Scientist: The target is inositol-1-monophosphatase from Nitrososphaeria: MSVLEILKECAMNVYNNTKDIIGTAEGREKFEIGAGGDVSTKIDLIAEKSVFDTLKKNAFVPNVVGEECGLVKGKDAGLIVMDGVDGTTNANCGLPFYCCSLAYSPDTNLTSVTDSVVFNLVSGDIFYASNSKGSFMNDKRLSVVKNHPLTISDMVIGLNISGLSKEHFNAISDLISSVSHIRHLGANALELCYFARGSIDAYIDIRNKIRSIDMAACYLIAKEAGGLIFDTNGRELNCQLSIDTRMSFIAVSSNEVYNWIKNFINS

The starting binder is a nanobody, numbered sequentially along its chain: EVQLVESGGGLVQPGGSLRLSCVGSGRSLSDFILGWYRQAPGQEPEFLARIYFDGRTKYADSVKGRFTISRDLAKSTVYLQMDYLKPEDTAVYYCNALDIMEISQAWGQGTQVTVSS

Computed backbone of the complex, before any changes:
């Protein structure tokens, strides 16, 4: 069984084991007692357990990095980067936009990810990619290239502005005021998958708060659909796949779109 | 099934230090994410510190820089070093072991810490 097929099985098991408890009091049960702390919910733990159980069942146990477990050493080569539920706040609030995000890499570089799955835990849609083989949603090939917008004001732009500092707001305020169609949906991996499908023209996060678990899977999916993903210095995005990594990014459908967007960001 | 027993609590002057210990038995502490919590009377429990499988640590803002979590897996013990103690640190302190694989957690009985002149 290929790595990609194992990741698909992992995501399907996350879906099957969480679907009946997402949005319920049981699913919101906290495993860290205390006000205002960073907490694990039962949903998050079930999701990670589902992945570990599936890996064990397939006799394929590489290193795993995840939000709840941290880094767990395995006996097999490579690294799985997981976010069992991306968009947990949406899931807990009853907003229908959250996913499971899984990536495999032979080493610890974002650009080395070879297999990815993002599973929409609401719709059941599956996004996936393997390096040099394209990316797909439900076996339909993805492309970022659609009808090209005539101006930046015609673009549909995804922005992540949660907890945005005043300085970061000032840096993107011209962009915000110049674009007529802004989306902020609350699940980074799933938003980048819709970018890969051409549903939005760009996705931007300059907060330096995106984690490797938020990015590893959707990075390959977007790249295999022809997406260009830059850091804030205009270089191809790369990072270490560790729990401590934080990044910013600009994902665009073309260099022309990048140049339009760059003109409105004050670095 | 893991059993946890805290010790090292007591009365201490403001500005003083204490080291709490939590001894685990029944299962290896290497199977758990380990943490410390506290609860003052009439208050909800408060997260203080956590140590993950790879030894990475996390702290609540209220204790960062004053408290240090550590572990000795060979002795089946997790520690909380508490420095620069304040009257507001008065509480019952609990250790916790989280088993991600079984989606379960175990708690110790607690140890009282009182910071008073």
């Amino acid at each position: 069984m290929s790595v990609l097929e194992i990741l698909k099985e992992c995501a399907m098991n996350v879906y099957n084991n969480t679907k009946d408890i997402i949005g319920t009091a049981e699913g919101r049960e906290k495993f860290e007692i205390g006000a205002g702390g960073d907490v694990s919910t039962k949903i998050d733990l079930i999701a990670e357990k589902s992945v570990f159980d599936t890996l064990k069942k397939n006799a394929f146990v590489p290193n795993v990095v995840g939000e709840e477990c941290g880094l767990v050493k395995g006996k097999d080569a490579g690294l799985i980067v997981m976010d069992g539920v991306d968009g947990t706040t949406n899931a807990n609030c009853g907003l229908p936009f959250y996913c499971c995000s899984l990536a495999y890499s032979p080493d610890t570089n974002l650009t080395s990810v070879t297999d990815s799955v993002v599973f929409n835990l609401v719709s059941g849609d599956i996004f996936y990619a393997s390096n040099s083989k394209g990316s797909f949603m439900n076996d339909k090939r993805l492309s970022v290239v659609k009808n090209h917008p005539l101006t930046i004001s015609d673009m549909v732009i995804g922005l992540n502005i949660s907890g945005l500092s005043k300085e970061h707001f000032n840096a993107i305020s011209d962009l915000i005021s110049s674009v007529s169609h802004i989306r902020h949906l609350g699940a980074n991996a799933l938003e980048l998958c819709y970018f890969a499908r051409g549903s939005i023209d760009a996705y931007i996060d300059i907060r330096n708060k995106i984690r490797s678990i938020d990015m590893a899977a959707c990075y390959l999916i977007a790249k295999e659909a022809g997406g260009l993903i830059f850091d804030t210095n205009g270089r191809e995005l790369n990072c270490q796949l560790s729990i401590d990594t934080r990044m910013s990014f600009i994902a665009v459908s073309s260099n022309e779109v990048y140049n339009w967007i760059k003109n409105f960001i004050n670095s | 099934e893991v059993q946890l027993v805290e010790s090292g609590g007591g009365l201490v002057q403001p500005g003083g230090s204490l080291r709490l210990s939590c001894v685990g038995s029944g299962r290896s502490l290497s199977d758990f994410i380990l943490g410390w919590y506290r609860q003052a009377p009439g208050q909800e429990p408060e997260f203080l510190a956590r140590i993950y499988f790879d030894g990475r640590t996390k702290y609540a803002d209220s204790v960062k820089g004053r408290f240090t979590i550590s572990r000795d897996l060979a002795k089946s013990t997790v520690y909380l070093q508490m420095d620069y103690l304040k009257p507001e640190d008065t509480a019952v302190y609990y250790c916790n072991a989280l088993d991600i694989m079984e989606i379960s957690q175990a708690w110790g009985q607690g140890t009282q810490v009182t910071v008073s002149s």

Every structure and binding effect here is a prediction, and none is a measurement.

What's the binding verdict on F53Y+Q105L in the nanobody?

Colleague: Favorable: stronger predicted binding, so this variant becomes the baseline. In CDR2, Y53 rests against target C69 and V72, as the phenylalanine did. In CDR3, L105 keeps glutamine's contact with target F31 and adds E32. A nonpolar side chain plausibly suits that aromatic neighbor, but either mutation could account for the gain.

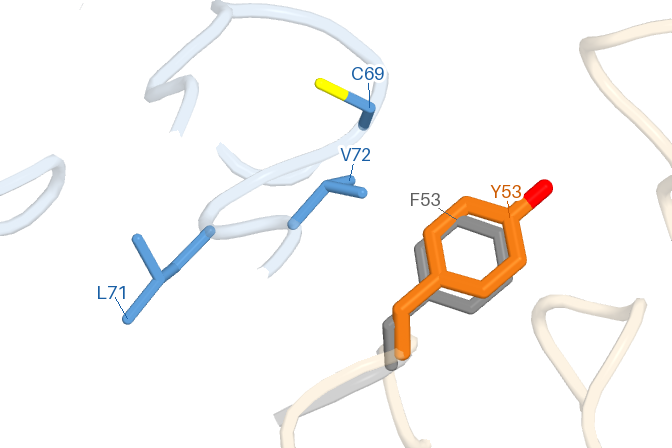
F53Y near target C69, L71 and V72, with the old side chain gray, the new one orange and target residues blue. Only one of the repeated predictions is pictured each time, with dashes for its possible hydrogen bonds; the text counts only contacts that most of the models share.

Scientist: Does Y52F+R56Y reduce how well the binder holds on?

Colleague: No, the modelled hold becomes firmer, and both CDR2 mutations join the baseline. Without its hydroxyl, binder position 52 stops hydrogen bonding to the backbone of target I33 and G34, but its ring still lies against G34 and A35. Binder Y56 trades arginine's salt bridge with target D244 for a hydrogen bond, and packs against I243 and D244. The added packing may outweigh the lost polar interactions.

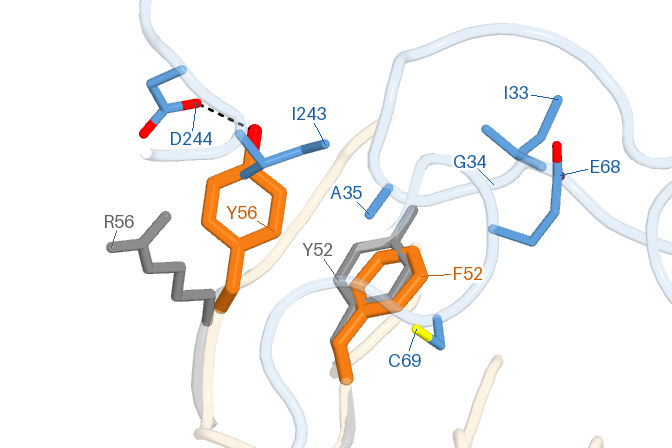
Y52F+R56Y with target I33, G34, A35, I243 and D244.

Scientist: If we swap in L105Y, does the binder hold on any differently?

Colleague: Yes, it is predicted to lose some hold, so leucine stays. In the baseline, L105 touches target E32; tyrosine meets F31 instead, and binder Y53 loses target C69. The larger ring may seat the binder less well.

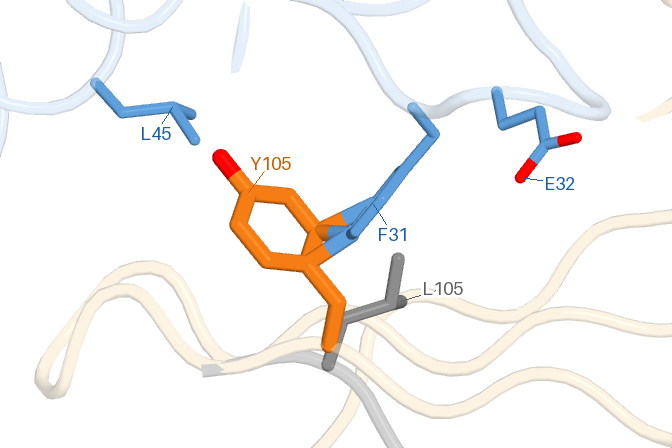
L105Y beside target F31, E32 and L45.

Scientist: What's the verdict on L98I+I100W?

Colleague: Unfavorable, with far weaker computed binding. In the baseline's CDR3, L98 touches target E32, while I100 sits against L45, E68 and C69. The variant has no reliable binding pose, so its contacts are unknown. Tryptophan may be too bulky, or isoleucine's branching near the backbone may disturb the loop. We keep neither.

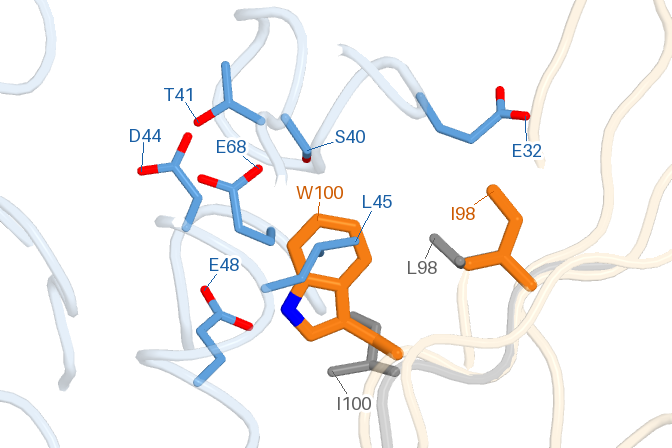
L98I+I100W laid onto the baseline's pose, near target E32, L45, E48 and E68.

Scientist: If we make I100M+I103M, do we lose affinity?

Colleague: Yes, predicted affinity falls sharply, and the baseline stands. Binder M100 keeps isoleucine's partners and adds target E48. Binder I103, also in CDR3, spans target F31, L45, I46 and K49, but methionine reaches only the last two. Binder K58 also loses target A35. Flexible methionine may fill this largely hydrophobic patch less snugly, though the two mutations can't be separated.

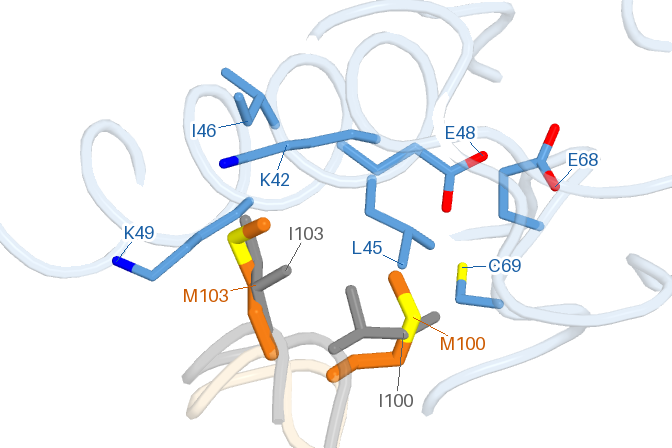
I100M+I103M among target L45, I46, E48, K49, E68 and C69.

Scientist: True or false: Y53W would boost affinity.

Colleague: False; expected affinity goes down, so tyrosine remains. Tryptophan keeps target V72 but exchanges C69 for the target's F52. Binder L98 and L105 pick up target F31, while binder I100 loses L45. The double ring may nudge CDR3 into a poorer fit.

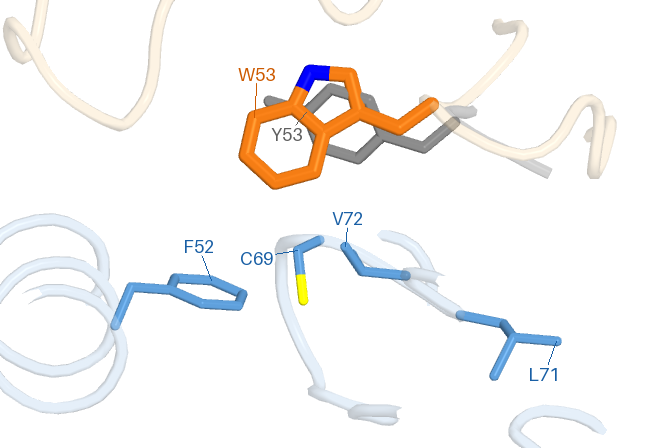
Y53W near target F52, C69, L71 and V72.

Scientist: Where does I100T leave binding?

Colleague: Weaker, by prediction, so we retain isoleucine. Threonine still touches target L45 but no longer reaches E68 or C69. Binder M101 gains target V72 and binder L105 gains F31, apparently without compensating. Threonine branches like isoleucine, so its shorter reach and polar hydroxyl are the likely problems.

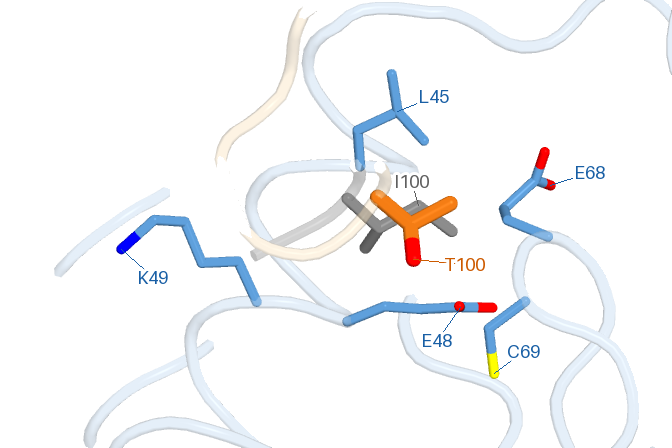
I100T with target L45, E68 and C69.

Scientist: Does N96F+I103P loosen the binder's grip?

Colleague: Yes, the modelled grip is much reduced, and neither is kept. At the base of CDR3, N96 hydrogen bonds to target E32, whereas phenylalanine finds no lasting partner. Binder P103 retains only target K49, giving up F31, L45 and I46. The pose moves: binder F52 and M101 find new contacts around target C69 to V72, while binder Y37, F47 and R50 lose packing on the E32–I33 strand. Both the missing hydrogen bond and proline's constraint on the loop could contribute.

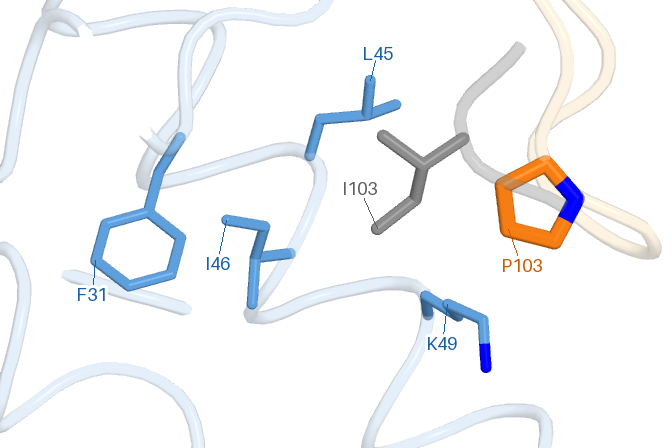
I103P beside target F31, L45, I46 and K49.

Scientist: With F52T, does the binder hold on any differently?

Colleague: Yes, its computed hold is far weaker, so the ring stays. Threonine leaves target G34 and A35 and only grazes C69. Binder L105 gains target F31, but the salt bridge from binder R50 to target E32 disappears, as does binder K58's contact with A35. Glycine and alanine leave backbone exposed, which a flat ring probably covers much better than a small polar group.

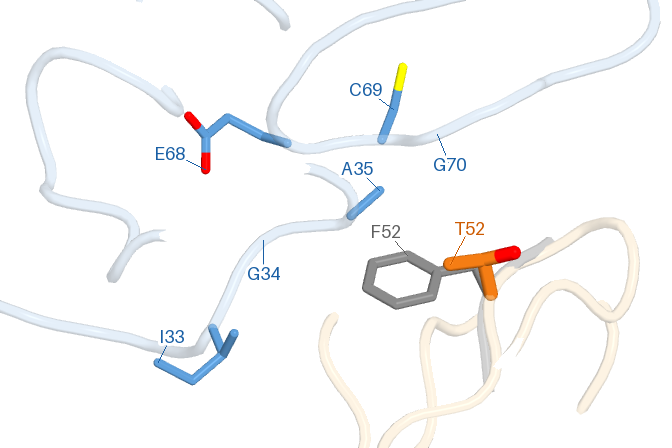
F52T near target G34, A35 and C69.

Scientist: And the verdict on F32L+K58V?

Colleague: Unfavorable: predicted binding weakens, and the baseline is unchanged. Binder position 32, in CDR1, makes no consistent target contact with either residue. In CDR2, K58 leans on target A35, while the shorter valine merely brushes I33, G34 and A35. Binder L98 gains target L45 and I103 gains K42, but I100 loses L45 and Y56 loses its hydrogen bond to D244. Lysine's reach may matter, or F32L may act indirectly through loop shape.

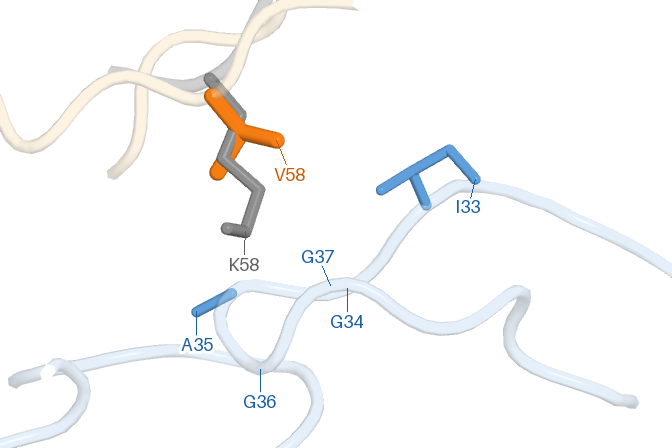
K58V alongside target I33, G34 and A35.

Scientist: Would F52M+I103T cost us affinity?

Colleague: Yes, expected affinity drops steeply, so both are discarded. Binder M52 leaves target G34 and A35 and hardly reaches C69, echoing threonine there, which suggests hydrophobicity can't replace the ring. Binder T103 keeps target L45, I46 and K49 but loses F31. Binder L105 picks up F31, and K58 loses A35. Either mutation could drive the decline.

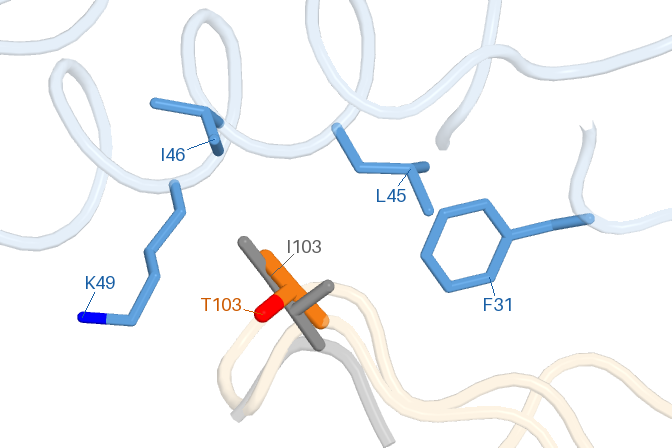
I103T with target F31, L45, I46 and K49.

Scientist: True or false: R50N would raise affinity.

Colleague: True, predicted affinity goes up, making this the baseline. In CDR2, arginine packs against target E32 and I33, forms a salt bridge with E32, and hydrogen bonds to the I33 backbone. Asparagine keeps only that backbone bond. Meanwhile binder L98 gains target F31 and L45, and L105 moves from E32 to F31. The smaller residue may let CDR3 settle onto the hydrophobic surface, and an exposed salt bridge often contributes little because water competes for both charges.

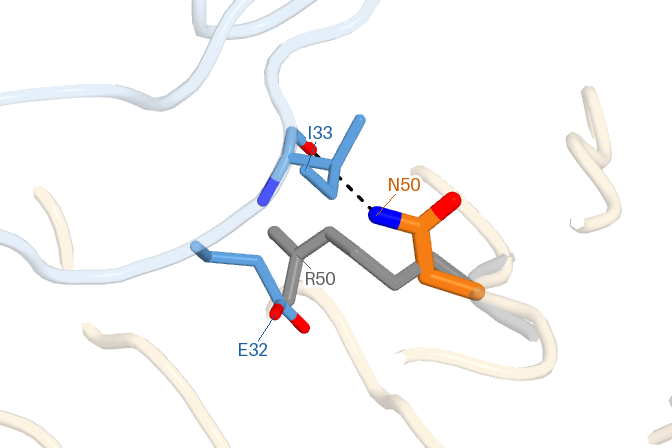
R50N next to target E32 and I33.

Scientist: What's the binding verdict on F52R+L105Y?

Colleague: Unfavorable: much weaker modelled binding, so we take neither. Binder R52 abandons target G34 and A35 to hydrogen bond with the E68 backbone. Y105 touches target F31, as leucine does. The binder shifts, its Y37 losing both packing and a hydrogen bond with target E32, and its Y56 losing A35. Removing the ring at 52 again looks costly, although L105Y also hurt alone.

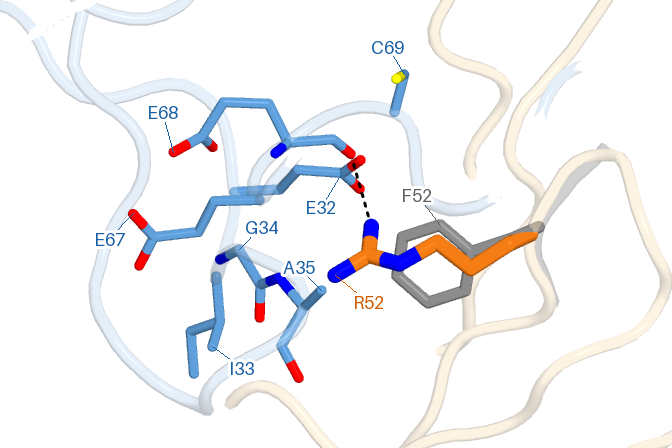
F52R near target G34, A35 and E68.

Scientist: Does L98M+S104V reduce the hold?

Colleague: Yes, the predicted hold is greatly reduced, and the baseline stays. Binder L98 now packs against target F31, E32 and L45, while S104, also in CDR3, just skims F31. No dependable pose emerges for the variant, so contacts can't explain the result. Either mutation might upset the loop's shape.

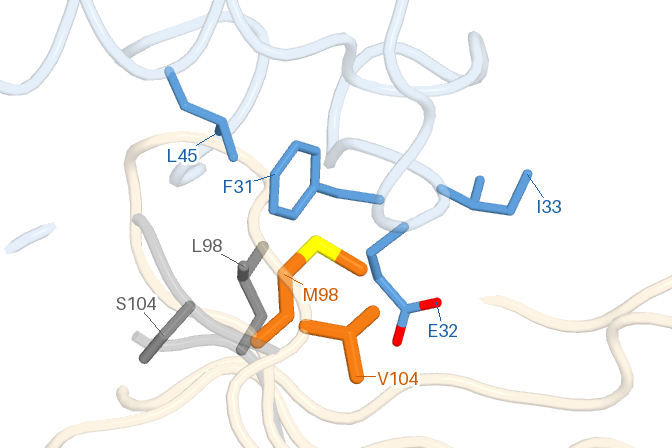
L98M+S104V laid onto the baseline's pose, near target F31, E32 and L45.

Scientist: Which design comes out best overall?

Colleague: The one carrying R50N+Y52F+F53Y+R56Y+Q105L, which has a confidently modelled interface and far better predicted binding than the start: EVQLVESGGGLVQPGGSLRLSCVGSGRSLSDFILGWYRQAPGQEPEFLANIFYDGYTKYADSVKGRFTISRDLAKSTVYLQMDYLKPEDTAVYYCNALDIMEISLAWGQGTQVTVSS

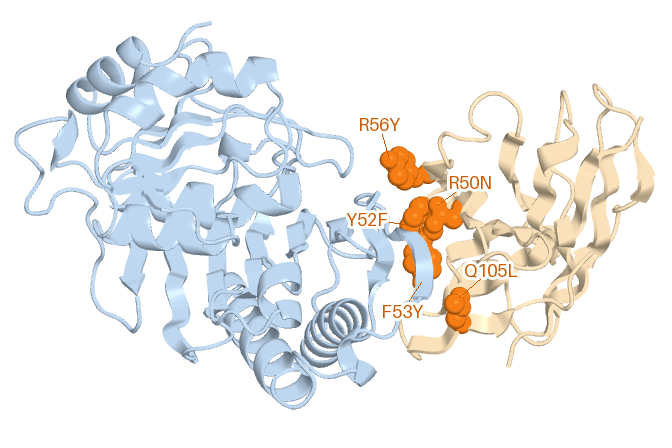
The final complex, with the target pale blue, the binder pale orange and side chains that differ from the start as orange spheres.

Scientist: So what does this target want from a binder?

Colleague: The predictions favor aliphatic CDR3 side chains over target F31, L45, I46 and C69: L98, I100, I103 and L105, with M101 against the target's F52. The choices at 100 and 105 have support from single mutations, those at 98 and 103 only from pairs.

In CDR2, they favor a ring at 52 over target G34 and A35, Y53 against V72, and Y56 against I243 and D244, alongside D54 on L71 and K58 on I33 and A35. Along the target's strand, compact N50 bonds to the I33 backbone, while framework residues Y37 and F47 engage E32 and I33.

They argue against losing the ring at binder position 52, putting bulkier residues at 53 or 105, and making 100 small and polar. Arginine at 50 or 56 is not worth keeping for its salt bridge alone, since close packing appears to count for more here.